Engineer: The target is the thiosulfate sulfurtransferase GlpE from Alteromonadaceae: MTQFQHIDVEQTKKMVETQTAVVVDIRDEASFCAGHIPGSLHFHNRSMQDFLQEYDEDMPLIVTCYHGISSQPAAQYFTEQGYTTVYSMDGGFTHWQTMYPEMVAQGE

The starting design is a 90-residue minibinder: QSFKEKALELFRKFKSGDMSPKEFIEAMFELYLEIDGMPEKLSEHMISFFDDFFEYFDDYGDDDEDDEELEELIEEFIDIFFFLLNILGV

Predicted complex (target, then binder):
Amino acid sequence: MTQFQHIDVEQTKKMVETQTAVVVDIRDEASFCAGHIPGSLHFHNRSMQDFLQEYDEDMPLIVTCYHGISSQPAAQYFTEQGYTTVYSMDGGFTHWQTMYPEMVAQGE
Amino acid sequence: QSFKEKALELFRKFKSGDMSPKEFIEAMFELYLEIDGMPEKLSEHMISFFDDFFEYFDDYGDDDEDDEELEELIEEFIDIFFFLLNILGV
């Protein structure tokens, strides 16, 4: 029985800086290119099977969307596919950008 | 034309102003109904979005409201709709 967990932007920042989790951004390509958490994986133009082949199930994932709502069902889906540690980031990228505007990457 | 290409075309029309929010959501709903193989939990979540949209449009109409709540709802809907299309590979 696996369930996703909630995480806030402060804890996300710590895990990104320590490389203990990978951020998975589910937003559209234009939104991602305009701004995203540095080092984020953009979940775009790839199937779940391709993702599973590339990223080990033991890799902790932080799923992000714009406002932290749609990342919750997405995070749950990742747990159902076998990922053992999955978070949904509360407040989404909009909150991240508000708290850490200097920690925003652009482009692919 | 793939489902993702169809959805992108609708989104472009919405962003350019060629479709109202209600017209956009209604078109996305018709597209959603054609998609097979959806995970049950994601399908339930998608239906919940459509229910919220149709309730919003019943309460406030299509184009009288400059509403931050509608904008946020659409942004979240877009995130999960394209996520769904990506995981299905359609």

Where do they meet?

Analyst: The binder's fourth helix lies against target loops carrying Ile26, Phe43 and Cys65 to His67, and against the target helix bearing Ser70, Pro73 and Tyr77, which the binder's third helix also reaches. All structures and effects here are computed predictions, not measurements.

Engineer: Binder Ile80, in the fourth helix, rests against target Ser70. How does I80T look for binding?

Analyst: Poor; predicted binding deteriorates sharply, and no reliable pose emerges. Threonine may offer too little nonpolar surface.

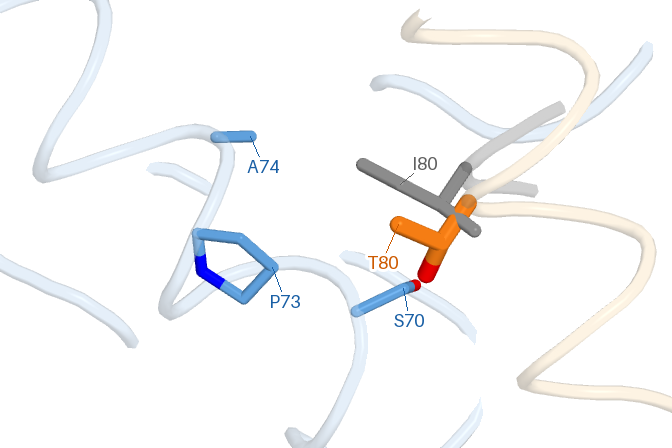
I80T beside target Ser70, Pro73 and Ala74, with the old side chain gray, the new one orange and target residues blue. In every panel, a dashed line is a polar contact in that particular model; the text goes by what most predictions agree on, which may be fewer bonds.

Engineer: Does I80S, at that same contact, strengthen binding?

Analyst: No, modelled binding gets much weaker, again without a dependable pose. Small polar side chains seem unsuited here.

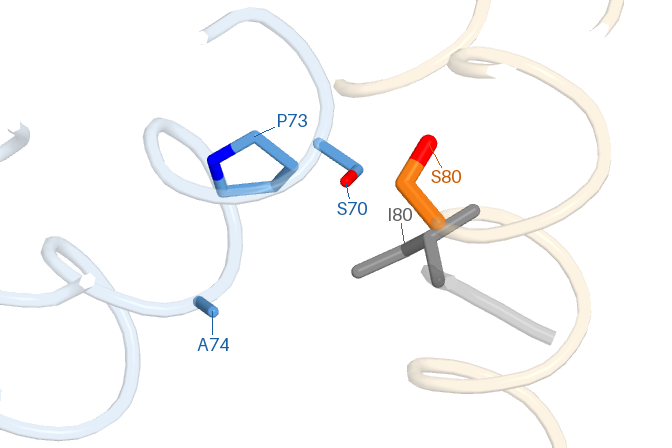
I80S beside target Ser70, Pro73 and Ala74.

Engineer: Binder His45 contacts target Pro73, while binder Phe77 grazes the target serine that Ile80 meets. Say what H45W+F77H+I80Y does to the interaction.

Analyst: It loosens the predicted interaction. Binder Tyr80 reaches target Ser70, Pro73 and Ala74, but the new tryptophan and histidine make no lasting contact, and binder Lys4, Pro39 and Leu42 lose contacts. No single substitution can be blamed.

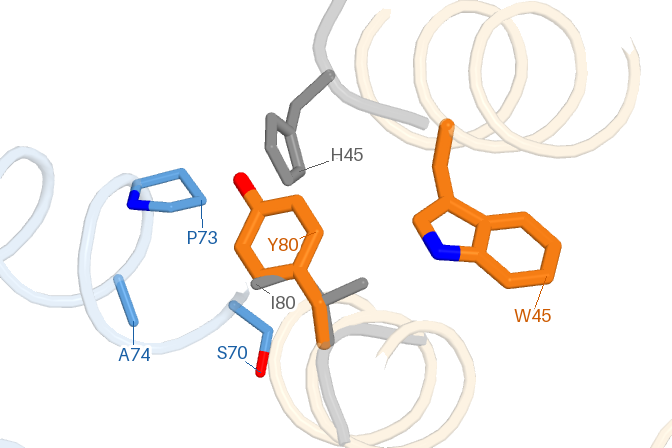
I80Y and H45W with target Ser70, Pro73 and Ala74.

Engineer: Binder Phe83, in the fourth helix, sits among target Ile26, Phe43, Ala74, Tyr77 and Phe78. How does F83M look?

Analyst: Poor; computed binding falls steeply, with no trustworthy pose. This largely aromatic pocket probably prefers a rigid ring to a flexible chain.

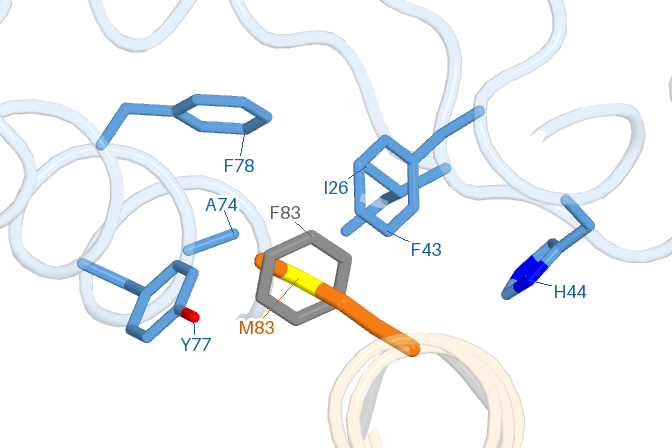
F83M among target Ile26, Phe43, Tyr77 and Phe78.

Engineer: Binder Asp79 touches target Ile26, Arg27 and Cys65, hydrogen-bonds to the Tyr66 backbone and lies near the like-charged Asp28. Does D79E strengthen binding?

Analyst: No, predicted binding stays about the same. Glutamate keeps the backbone bond, adds one to target Ser70 and escapes the like charge, but gives up the packing. These changes may cancel.

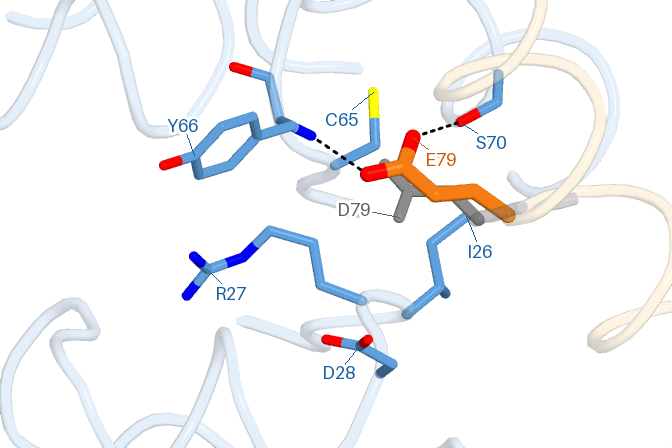
D79E with target Arg27, Asp28, Tyr66 and Ser70.

Engineer: Binder Phe53, in the third helix, has no consistent target contact. What does F53L do to the interaction?

Analyst: It greatly loosens the modelled interaction, leaving the pose uncertain. Contacts don't explain this; the ring may support the binder's own fold.

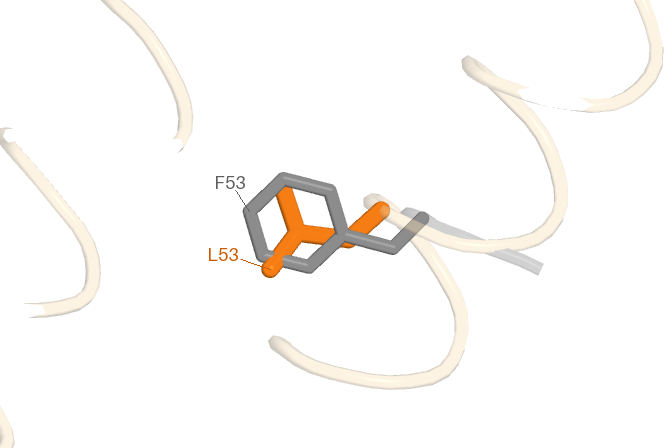
F53L laid onto the working design's pose, with no target residue close enough to draw.

Engineer: Binder Phe11 grazes target Asp28, binder Glu72 meets target His67, and Phe83 fills its pocket. How does F11M+E72P+F83M look?

Analyst: Poor; predicted binding deteriorates greatly. Methionine retains the pocket contacts here, while proline only brushes target His67 and might disturb the fourth helix. F83M is damaging alone, so it plausibly contributes.

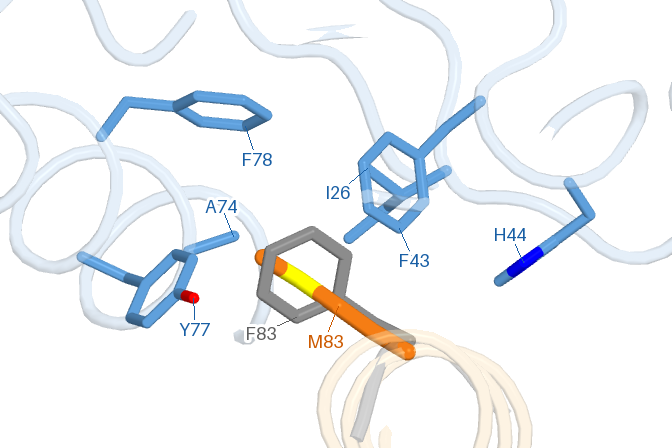
F83M with target Ile26, Phe43, Tyr77 and Phe78.

Engineer: Binder Asn86 leans on target Phe43 and hydrogen-bonds to its backbone. Does N86D strengthen binding?

Analyst: No, computed binding is about level. Aspartate bonds to the target Asn45 backbone instead, apparently a fair exchange along that loop.

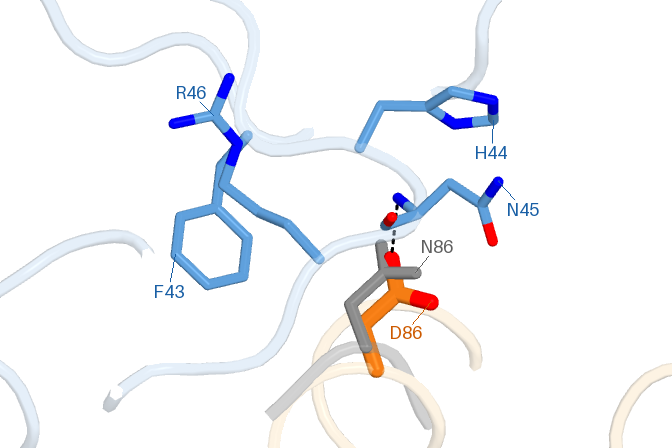
N86D beside target Phe43, His44, Asn45 and Arg46.

Engineer: Binder Glu76 hydrogen-bonds to the backbones of target His67, Ile69 and Ser70, and to that serine's side chain. Say what E76Q does.

Analyst: It loosens the predicted interaction. Glutamine still touches target Ile69, and its backbone still bonds to Ser70, but its side-chain bonds disappear. A carboxylate probably suits this cluster of backbone amides better.

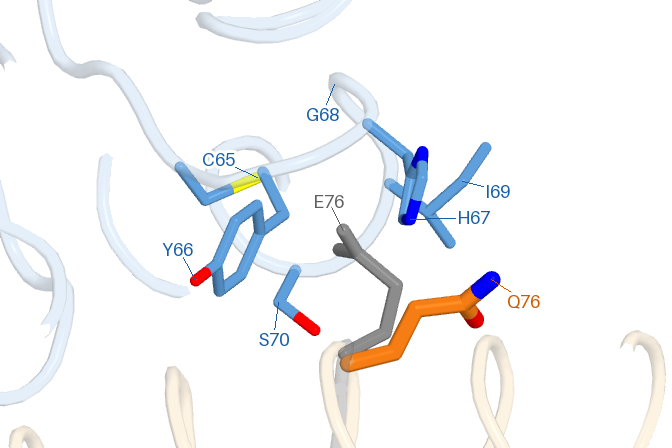
E76Q against target Cys65 through Ser70.

Engineer: Binder Lys41, in the third helix, just reaches target Glu80. How does K41E look?

Analyst: Unremarkable, with modelled binding essentially unchanged. Glutamate gains contact with target Gln76, perhaps offset by repulsion from target Glu80.

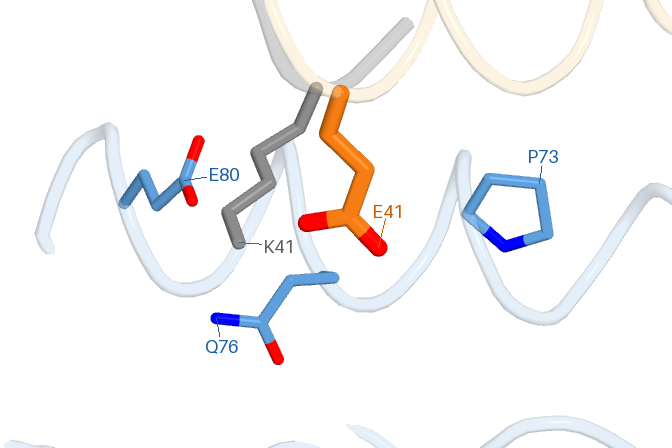
K41E near target Pro73, Gln76 and Glu80.

Engineer: Binder Ile87 contacts target Phe43 and Tyr77, as does binder Phe83, while binder Phe11 skims target Asp28. Does F11V+F83E+I87K strengthen binding?

Analyst: No, predicted binding gets far weaker, without a credible pose. Placing charges against a hydrophobic patch is a likely cause, though the substitutions aren't separated.

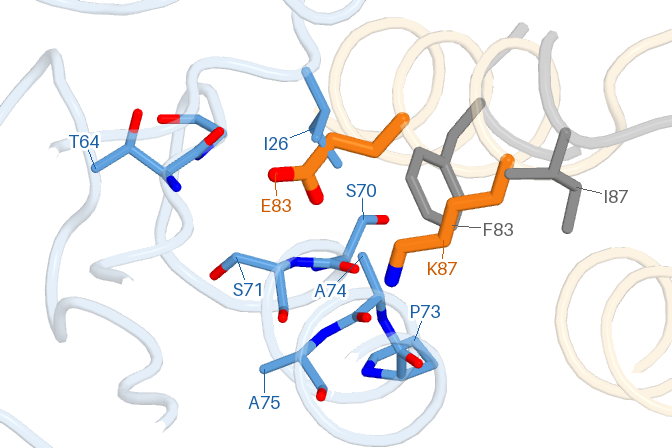
F83E and I87K laid onto the working design's pose, near target Ile26, Cys65, Ser70 and Ala74.

Engineer: Binder Phe49, in the third helix, brushes target Ser70. What does F49E do?

Analyst: Nothing notable; the computed interaction holds. Glutamate makes no stable contact, while binder Ile80 gains target Pro73. The ring seems to add little in this setting. The starting sequence remains the working design.

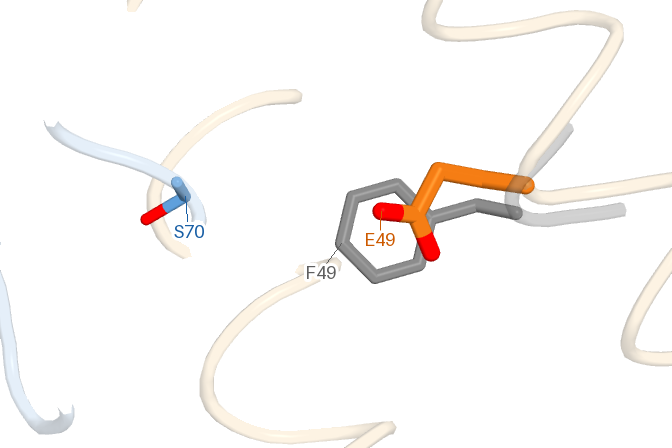
F49E near target Ser70.

Engineer: Back at binder Lys41, with its glancing contact to target Glu80, how does K41V look?

Analyst: Promising: predicted binding improves. Valine nestles against target Gln76, Tyr77 and Glu80. A compact nonpolar group appears to fit this helix face better than lysine or glutamate. K41V joins the working design.

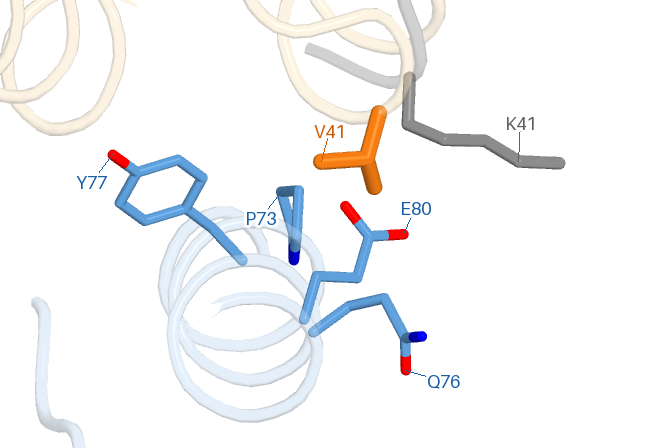
K41V with target Pro73, Gln76, Tyr77 and Glu80.

Engineer: Binder Lys4 now hydrogen-bonds to target His44 and Asn45, binder loop residue Pro39 meets target Tyr77, and Phe83 occupies its pocket. Does K4E+P39I+F83L strengthen binding?

Analyst: No, modelled binding gets much weaker, and no reliable placement emerges. Losing the aromatic ring is again a suspect, but either other substitution could contribute.

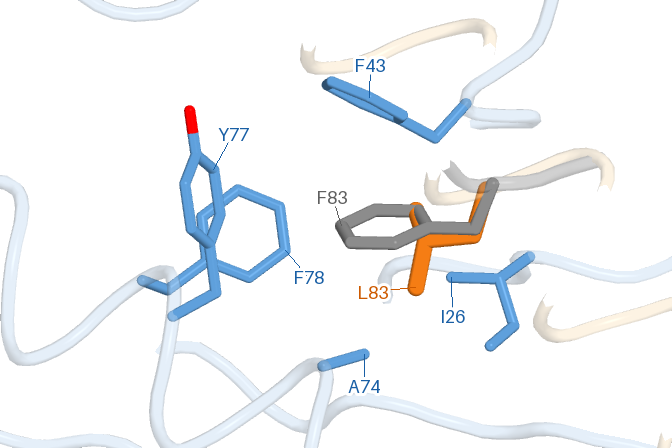
F83L laid onto the working design's pose, among target Ile26, Phe43, Tyr77 and Phe78.

Engineer: Binder His45 touches target Pro73, binder Leu70 has no regular target contact, and binder Ile87 meets target Phe43 and Tyr77. Say what H45Q+L70F+I87A does.

Analyst: It tightens the predicted interaction. Glutamine keeps target Pro73, and the new phenylalanine has no persistent target contact. Alanine keeps target Phe43, loses Tyr77 and forms a backbone-to-backbone hydrogen bond with target Met48, while binder Val41 loses target Glu80. The smaller side chain at 87 may let the backbones approach, but its share is unknown. All three substitutions enter the working design.

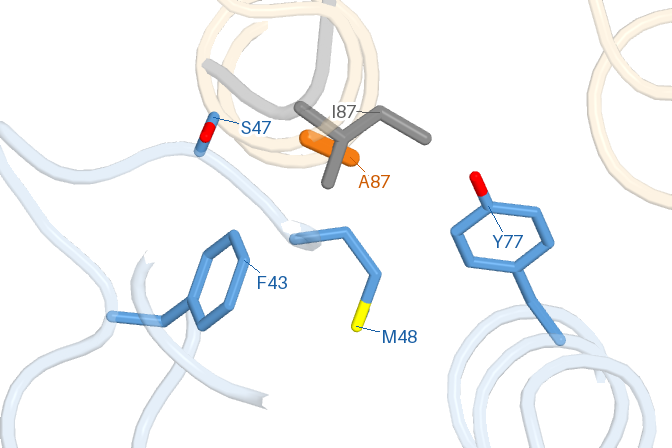
I87A with target Phe43, Ser47, Met48 and Tyr77.

Engineer: Binder Ile80 still rests on target Ser70. How does I80L look?

Analyst: Promising: computed binding improves. Leucine contacts both Ser70 and Pro73 on the target. Binder Phe49 gains target Ile69 and binder Asp79 no longer sits close to target Asp28, although binder Asn86 loses its bond to the target Phe43 backbone. Moving the branch point probably improves the fit while preserving the nonpolar bulk that serine and threonine lack. The working design takes I80L.

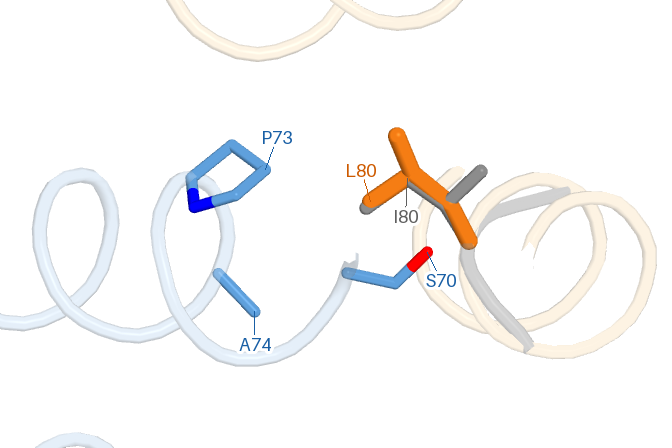
I80L beside target Ser70, Pro73 and Ala74.

Engineer: Binder Lys15, in the first helix, and Asp36, in a loop, lack steady contacts, while binder Glu76 bonds to target His67, Ile69 and Ser70. Does K15R+D36E+E76S strengthen binding?

Analyst: No, predicted binding stays about the same. Arginine grazes target Ala30, the new glutamate finds no lasting partner, and serine keeps only its backbone bond to target Ser70. Given the cost of E76Q, the contacts don't explain this tolerance. These substitutions are not carried forward.

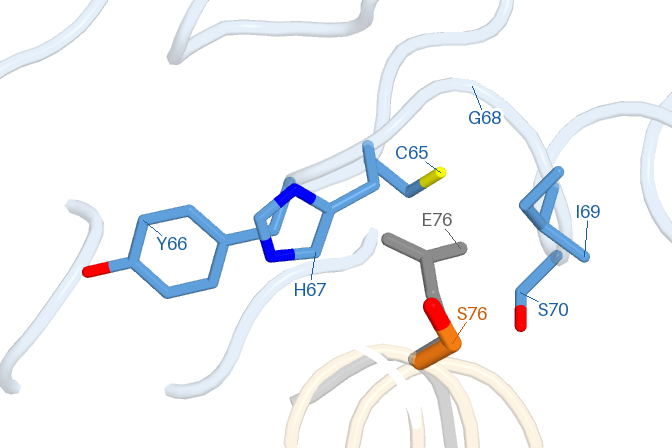
E76S against target Cys65 through Ser70.

Engineer: Which design comes out best overall?

Analyst: The one carrying K41V+H45Q+L70F+I80L+I87A, predicted to bind far better than the start, with a confidently modelled interface: QSFKEKALELFRKFKSGDMSPKEFIEAMFELYLEIDGMPEVLSEQMISFFDDFFEYFDDYGDDDEDDEEFEELIEEFIDLFFFLLNALGV

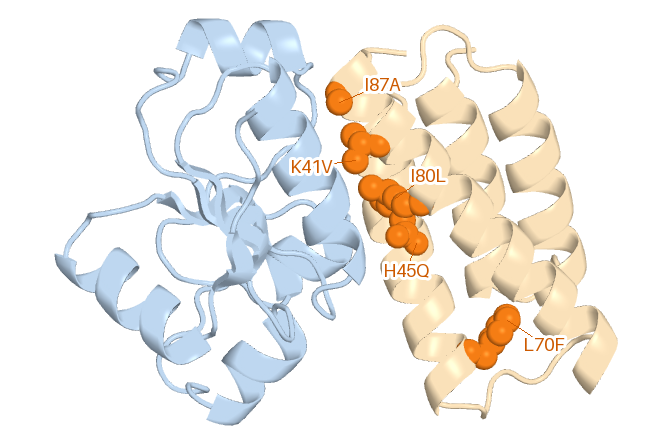
The whole final complex, with the target pale blue, the binder pale orange and side chains that differ from the start as orange spheres.

Engineer: What does this target want from a binder?

Analyst: The predictions favor a hydrophobic center on the binder's fourth helix: an aromatic Phe83 in the target pocket around Ile26, Phe43, Tyr77 and Phe78, and an aliphatic Leu80 over target Ser70 and Pro73. They favor a compact nonpolar residue at binder position 41, against the target helix. Binder Ala87 is favored alongside Gln45 and Phe70, though only as a group.

On the polar side, binder position 76 does better with glutamate than glutamine against the target backbone from His67 to Ser70, although serine is tolerated in one combination. Binder position 79 accepts either acid, and 86 accepts asparagine or aspartate.

The predictions argue against small polar residues at binder position 80, replacing Phe83 and, less certainly, putting charges on the hydrophobic patch. They also favor keeping binder Phe53, even though it has no regular contact with the target.